The starting design was a 63-residue minibinder of three helices, set against a CDI immunity protein domain-containing protein from Lachnospiraceae.

Target sequence: MNNDDKIFEILENQREFDRYFLKKCPRDAVAETFTEYVNSNCFLELLDKMKNKTSDWNVGYGMLFPEDFDDPDNPDDEENIGENNICFFSGPDYDDVEDIIGYEEFYKYLVPACEFYLEHRHPEHKEIVEQKLKEIREAYGLK

Starting binder: MSREELFQMIKALLEIAQEGKDNGATEEEIFKQVSDVLKEKGVDEPDKRLIMRTVRQVFNLLN

Predicted starting complex, target first:
């Protein structure tokens, strides 16, 4: 597959996810980060990071957990995310797009992202994704 | 934007990103420059986000 074919394939994959997900998630930085995650080759590892509350970020997008981002020596720092919250950011100017959400809201958006992944990317991962979602629910103390 | 317009914009931006890489710019510097070019072109936010994600993914695949 030549580079032009790769560009068209990736562009169409992005448009497909956007048409599905943007009406389900009103948080711009969450949606941008999940677009990158769903189309990555390491989505299952990213689900483990979500369970273990381990941050994952790159230039222009990511998720930050207070467990490894907040400064334990400076608990009043205004940049701290705060217990039981998750910070998402997107874009080279991350200060313009940032979402801080709780576990219940995060899980609400994670479920449809996993459904898309299973339906449109890797249906063979159904059992492992369902198990990891259960583990994330338990780690976050959700019903 | 039409699919063809998006494709041509993405190709042009990838050339800019690759030149930045070849000249020793960091990824942060590269994608800030790409974002600034898109702002100058007046592209609407939904298309701008789509273009930026596609450029980033293709750039990472090639590099």
């Amino acid at each position: 597959m030549n580079n032009d074919d790769k560009i068209f394939e990736i562009l169409e994959n992005q448009r497909e996810f956007d048409r599905y997900f943007l009406k389900k998630c009103p948080r711009d930085a969450v949606a941008e980060t999940f677009t990158e995650y769903v189309n990555s080759n390491c989505f299952l590892e990213l689900l483990d990071k979500m369970k273990n509350k381990t941050s994952d970020w790159n230039v222009g997008y990511g998720m930050l957990f207070p467990e490894d981002f907040d400064d334990p020596d400076n608990p009043d720092d205004e940049e701290n995310i705060g217990e039981n919250n998750i910070c998402f950011f997107s874009g080279p100017d991350y200060d313009d797009v940032e979402d801080i959400i709780g576990y219940e809201e995060f899980y609400k958006y994670l479920v449809p992202a996993c459904e898309f992944y299973l339906e449109h990317r890797h249906p063979e991962h159904k059992e492992i994704v369902e198990q990891k979602l259960k583990e994330i629910r338990e780690a976050y103390g959700l019903k | 934007m039409s699919r063809e317009e998006l494709f041509q914009m993405i190709k042009a931006l990838l050339e800019i990103a690759q030149e930045g890489k070849d000249n020793g710019a960091t990824e942060e510097e590269i994608f800030k420059q790409v974002s600034d070019v898109l702002k100058e072109k007046g592209v609407d936010e939904p298309d701008k986000r789509l273009i930026m994600r596609t450029v980033r993914q293709v750039f990472n695949l090639l590099n």

Binder helices 1 and 3 covered a hydrophobic helical patch formed by target I7, F8, I10 and L11. Helix 3 also reached the polar target residues Q14, D18, E32 and E36, while helix 2 lay against target loops at V59, P92 and D93. All structures and binding outcomes here were computed rather than measured. Each design altered the parent sequence, meaning the best binder up to that point.

The first design changed L to F at position 6, F to S at 7 and V to I at 58. The old residues had together covered target D4 and the hydrophobic patch. Predicted affinity decreased sharply, and no reliable pose emerged. Losing the ring at 7 may have uncovered part of the patch.

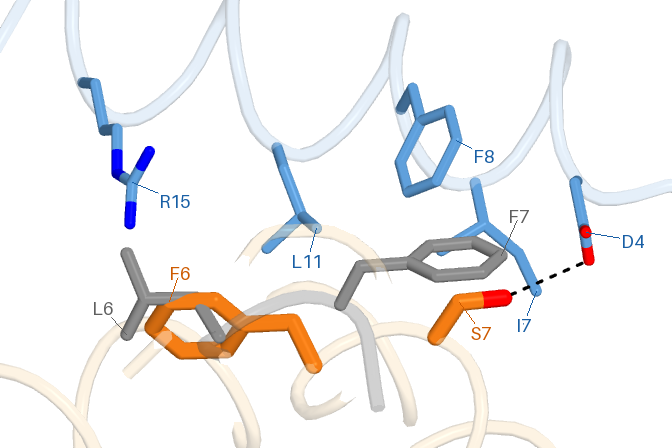
Binder F to S at 7 and L to F at 6, with old side chains gray, new ones orange and target D4, I7, F8, L11 and R15 blue. These views use one predicted model apiece and draw its polar contacts as dashes; the description keeps to bonds found in a majority of the models.

Next came R to E at position 3, F to W at 7 and Q to L at 57. Binder R3 had paired with target E12, F7 had covered target D4, I7 and F8, and Q57 had hydrogen-bonded to target Q14 and E36. Computed binding went down. The glutamate paired with target R15 and the tryptophan kept the old contacts, but leucine could not make the hydrogen bonds, a plausible cost.

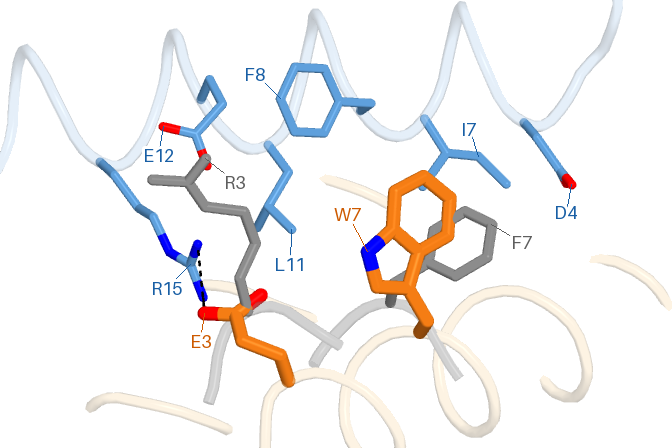
Binder F to W at 7 and R to E at 3, near target F8, E12 and R15.

Another design combined Q to S at position 57, the partner of target Q14 and E36, with N to F at 60, which had lacked a steady contact. It came out ahead in the prediction and became the parent sequence. Serine preserved the hydrogen bonds, and phenylalanine lay against target N58. Added packing with no polar loss may explain the gain.

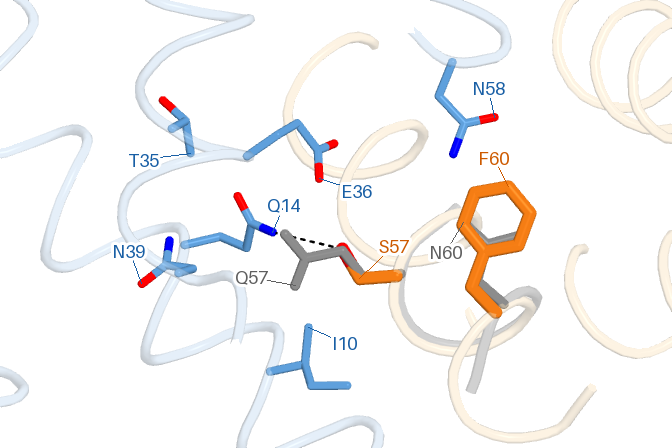
Binder Q to S at 57 and N to F at 60, with target Q14, E36 and N58.

K to R at position 11 was tried with L to M at 50 and R to A at 53. Binder K11 had paired with target D4, L50 had touched target L11, Q14 and R15, and R53 had bridged target D18 and E32. Predicted binding was greatly reduced. Arginine kept the pairing at 11, but methionine lost target Q14 and alanine gave up the salt bridges, probably leaving those acids poorly compensated.

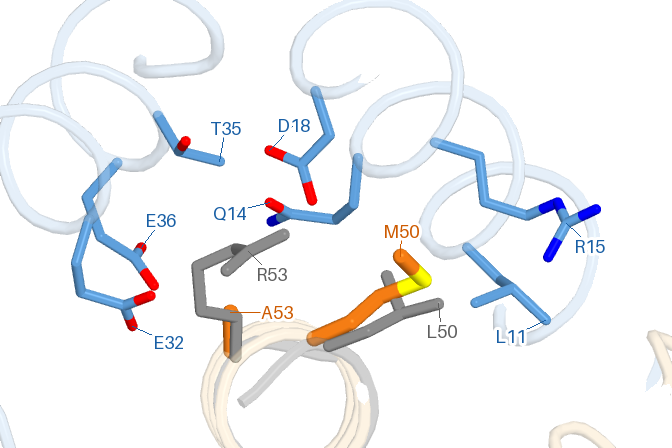
Binder R to A at 53 and L to M at 50, facing target L11, Q14, D18 and E32.

The following design changed L to F at position 6, K to Y at 11 and R to Y at 49. The leucine had grazed target L11 and R15, while the basic residues had paired with target D4 and E32, respectively. Computed binding fell steeply. The binder could not be placed reliably, though neutral tyrosines could not have replaced those salt bridges.

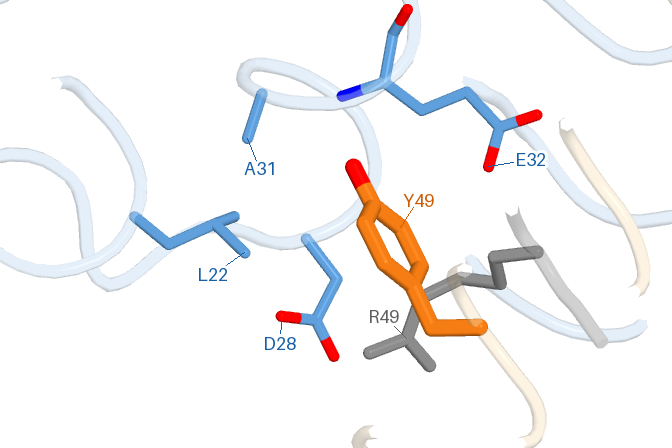
Binder R to Y at 49, near target L22, D28, A31 and E32.

F to V at position 7, R to K at 53 and S to R at 57 altered contacts with the target's hydrophobic patch and polar cluster. Predicted binding was essentially unchanged, and the parent sequence stayed. Valine still touched target D4 and F8, lysine paired with target D18, and arginine reached the backbone of target N39. New interactions may have offset lost ones.

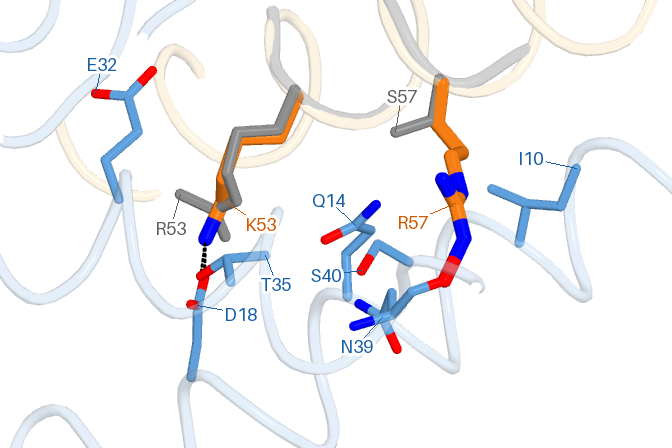
Binder R to K at 53 and S to R at 57, with target D18, T35 and N39.

Then came F to M at position 31, T to W at 54 and R to K at 56. Binder F31 had rested on target V59, T54 had touched target I10 and L11, and R56 had paired with target E36. The design came out far behind in the prediction, without a dependable pose. Tryptophan may have been too bulky for the middle of the interface.

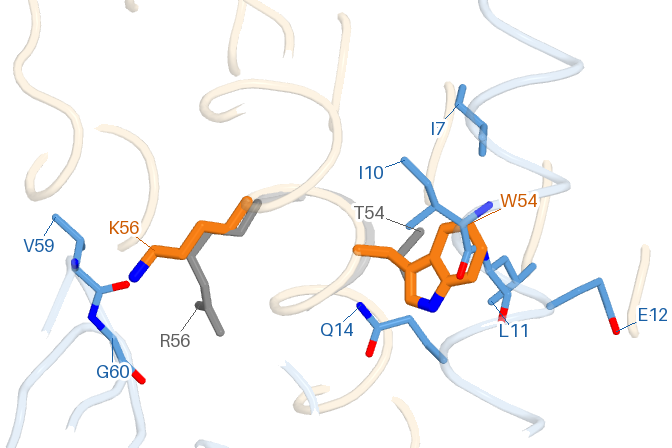
Binder T to W at 54 and R to K at 56, laid onto the earlier pose beside target I10, L11 and V59.

L to M at position 6 accompanied K to Y at 11 and E to P at 28. Of the old residues, only the lysine had made a firm contact, with target D4. Predicted affinity decreased markedly. Methionine met target L11 and proline met target V59, but tyrosine hardly engaged. The lost salt bridge or proline's strain on helix 2 could have been responsible.

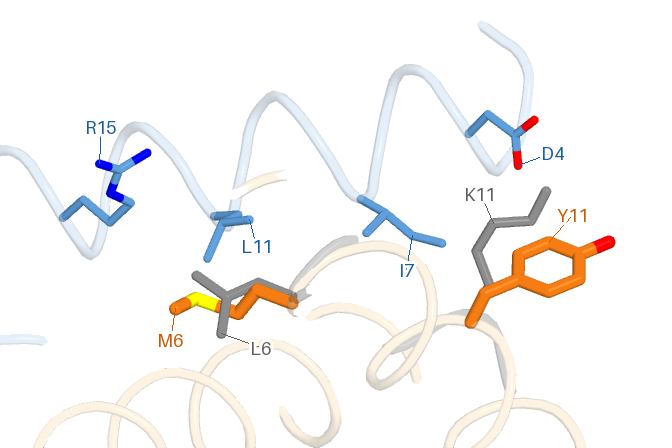
Binder K to Y at 11 and L to M at 6, beside target D4, I7, L11 and R15.

A further design changed I to M at position 10, which had sat on target I7 and L11, and M to K at 52, which had skimmed target P92. Computed binding dropped substantially, leaving the pose uncertain. Flexible methionine may have fitted the patch less well than branched isoleucine, but no contacts were available to test this.

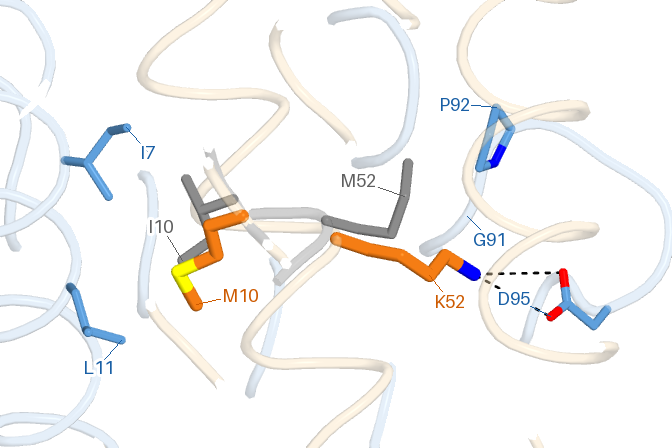
Binder I to M at 10 and M to K at 52, with target I7, L11 and P92.

F to N at position 7 and S to K at 57 replaced the ring over target I7 and F8 and the hydroxyl bonded to target Q14 and E36. The pair was expected to reduce affinity greatly. Lysine formed a salt bridge with target E36, but asparagine scarcely reached the patch, suggesting that a small polar residue covered it poorly.

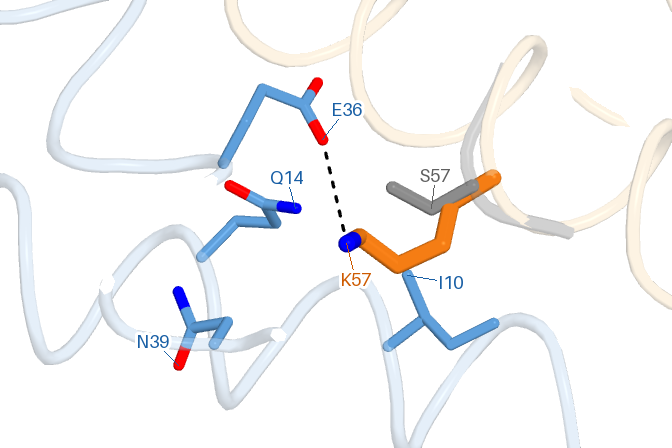
Binder S to K at 57, among target I10, Q14, E36 and N39.

The next substitutions were L to F at position 6, E to L at 28 and K to L at 32. The first two sites had made only glancing contacts, while binder K32 had paired with target D93. Predicted binding was much reduced. That salt bridge vanished, the new ring met target F8, L11, E12 and R15, and the pose shifted. The added bulk may have levered binder F7 off target D4 and I7.

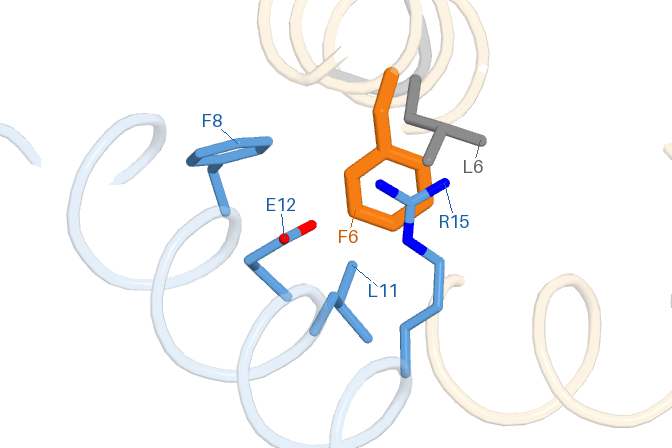
Binder L to F at 6 near target F8, L11, E12 and R15, with the old binder laid onto the new pose.

In helix 3, R to L at position 56, S to T at 57 and F to E at 60 changed residues that had contacted target Q14, E36, N58 and Y61. This design came out behind in the prediction. Threonine retained serine's hydrogen bonds, so the likelier costs were the lost salt bridge to target E36 and weaker packing against target N58.

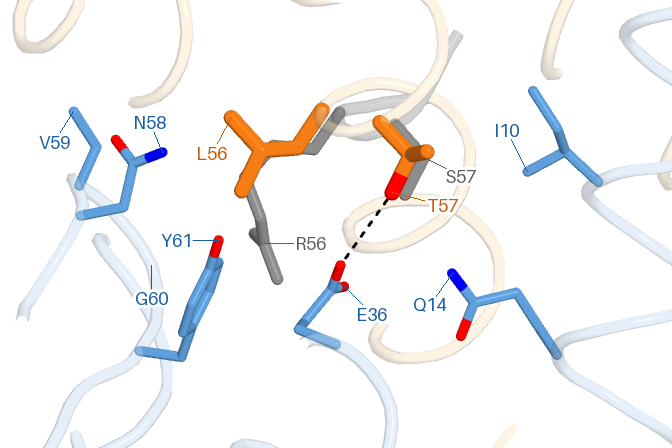
Binder R to L at 56 and S to T at 57, with target Q14, E36 and Y61.

Another design made F to V at position 7, R to H at 53, R to N at 56 and L to A at 61. The ring had covered the patch, the arginines had paired with target D18, E32 and E36, and the leucine had touched target K6. Predicted affinity decreased steeply. Hydrogen bonds replaced the salt bridges, and packing on target I7 and L11 thinned elsewhere. Both changes may have contributed.

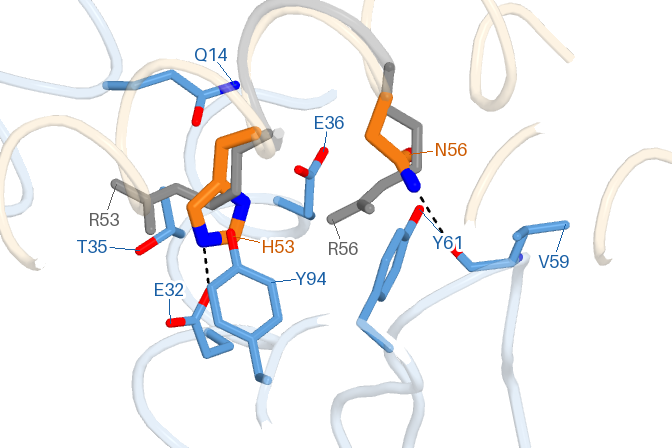
Binder R to H at 53 and R to N at 56, near target E32, E36, V59 and Y61.

L to F at position 14 came with E to Q at 28 and V to A at 58. Binder L14 had touched target I7, E28 had brushed target V59 and Y94, and V58 had rested on target I7 and I10. Computed binding went up, and all three were carried forward. Phenylalanine stayed on target I7, glutamine met target Y94, and alanine made little contact. A larger and a smaller side chain may have shared the space around target I7 better.

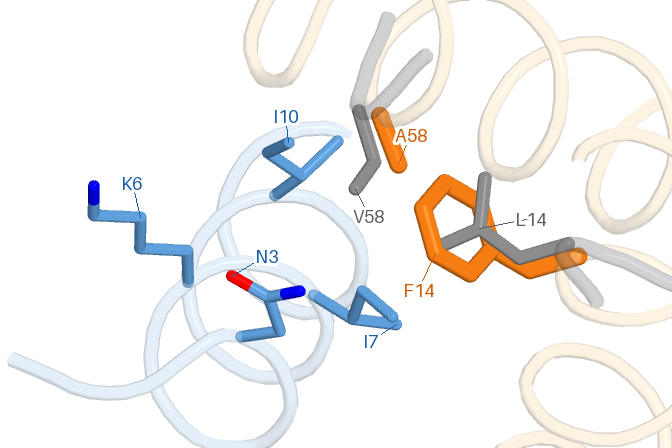
Binder V to A at 58 and L to F at 14, beside target K6, I7 and I10.

That parent sequence received R to I at position 3, F to Y at 7, R to E at 49 and T to Y at 54. The arginines had paired with target E12, D28 and E32, and the other two residues had covered the patch. The design fell far behind in the prediction and had no trustworthy pose. Charge repulsion at 49 and crowding at 54 were plausible causes.

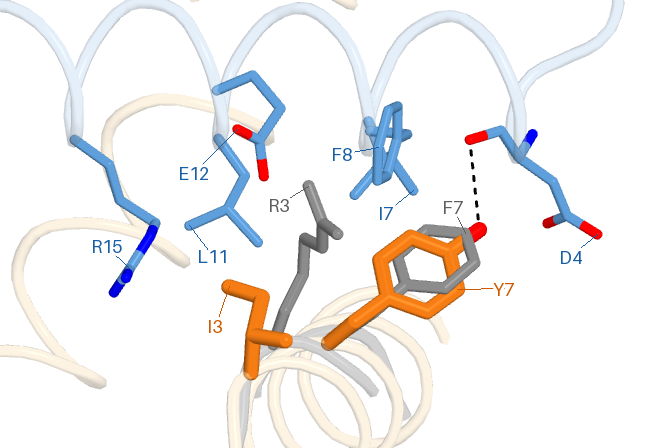
Binder F to Y at 7 and R to I at 3, with target I7, F8 and E12.

R to L at position 3, L to Q at 6, E to A at 27 and T to V at 54 followed. Binder R3 had contacted target F8 and E12, T54 had touched target I10 and L11, and the others had made faint contacts. Predicted affinity increased, making this the parent sequence. Leucine covered target F8, L11 and R15, glutamine hydrogen-bonded to target R15, and valine added target Q14. Better nonpolar coverage without much bulk may have helped, though no substitution was isolated.

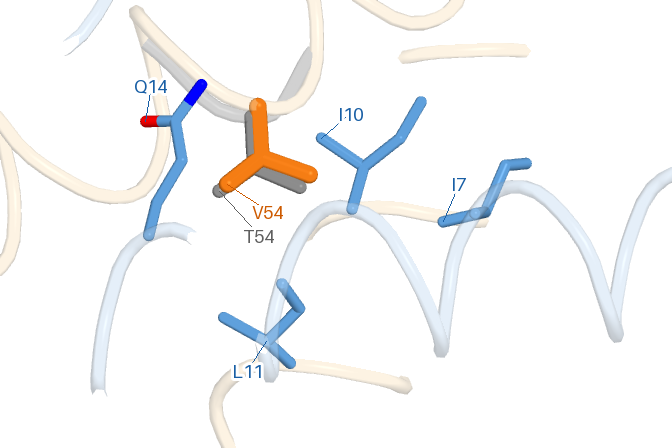
Binder T to V at 54, facing target I7, I10, L11 and Q14.

K to R at position 11 was combined with R to E at 49 and A to V at 58. The basic residues had paired with target D4 and D28, respectively, and alanine had grazed target I7 and I10. Computed binding went down sharply, with no reliable placement. Since earlier parents had accommodated valine, glutamate near the target's acids was a likelier cause, although arginine at 11 remained suspect.

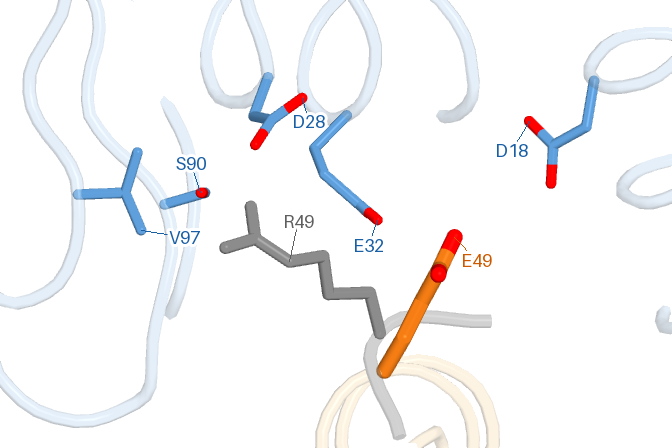
Binder R to E at 49, near target D18, D28 and E32.

E to A at position 15 and P to L at 46, neither a steady contact, were joined by F to L at 60, which had rested on target N58. Predicted binding was improved, and the substitutions were kept. The leucines touched the target only lightly, while binder A27, F31 and R49 gained packing on target V59, P92 and V97, respectively. The substituted residues' own contacts did not explain the gain.

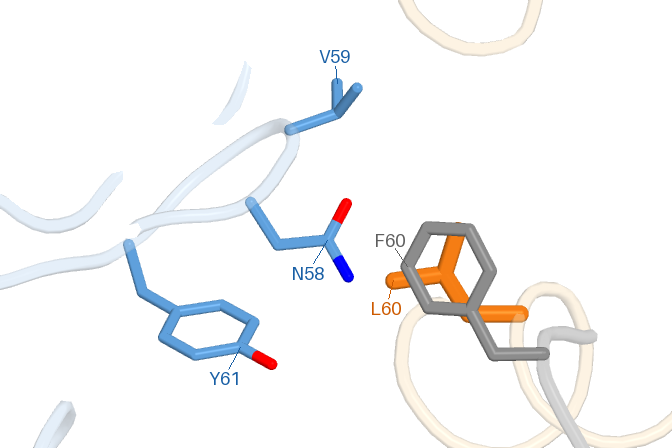
Binder F to L at 60, beside target N58, V59 and Y61.

This design was the best overall, far ahead of the start in the prediction and with a confidently modelled interface. Its sequence was: MSLEEQFQMIKALFAIAQEGKDNGATAQEIFKQVSDVLKEKGVDELDKRLIMRVVRSAFLLLN

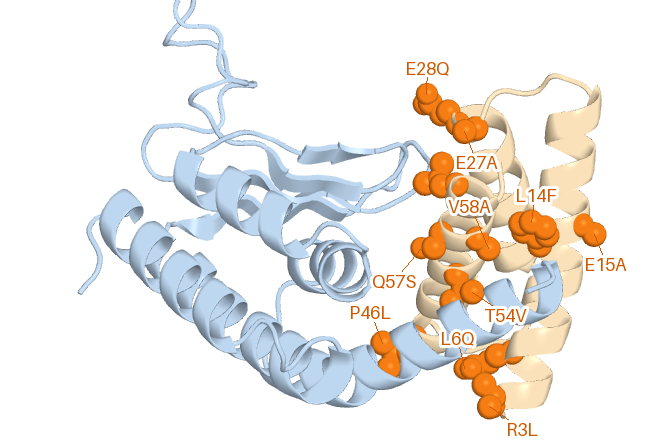
The whole final complex, with the target pale blue, the binder pale orange and side chains that differ from the start as orange spheres.

The predictions favored nonpolar cover for target I7, F8, I10 and L11, supplied by binder L3, F7, I10, F14, L50 and V54, with a small residue at 58 and binder F31 on the target's loops. They also favored basic side chains facing acids: binder K11 at target D4, and binder R49, R53 and R56 along target D18, E32 and E36. Binder Q6 and S57 supplied hydrogen bonds to target R15, Q14 and E36. Because substitutions came in groups, the warnings were inferences, but the predictions favored avoiding aromatic residues at binder positions 6, 11 and 54, small polar residues at 7, and loss of positive charge at 49, 53 or 56.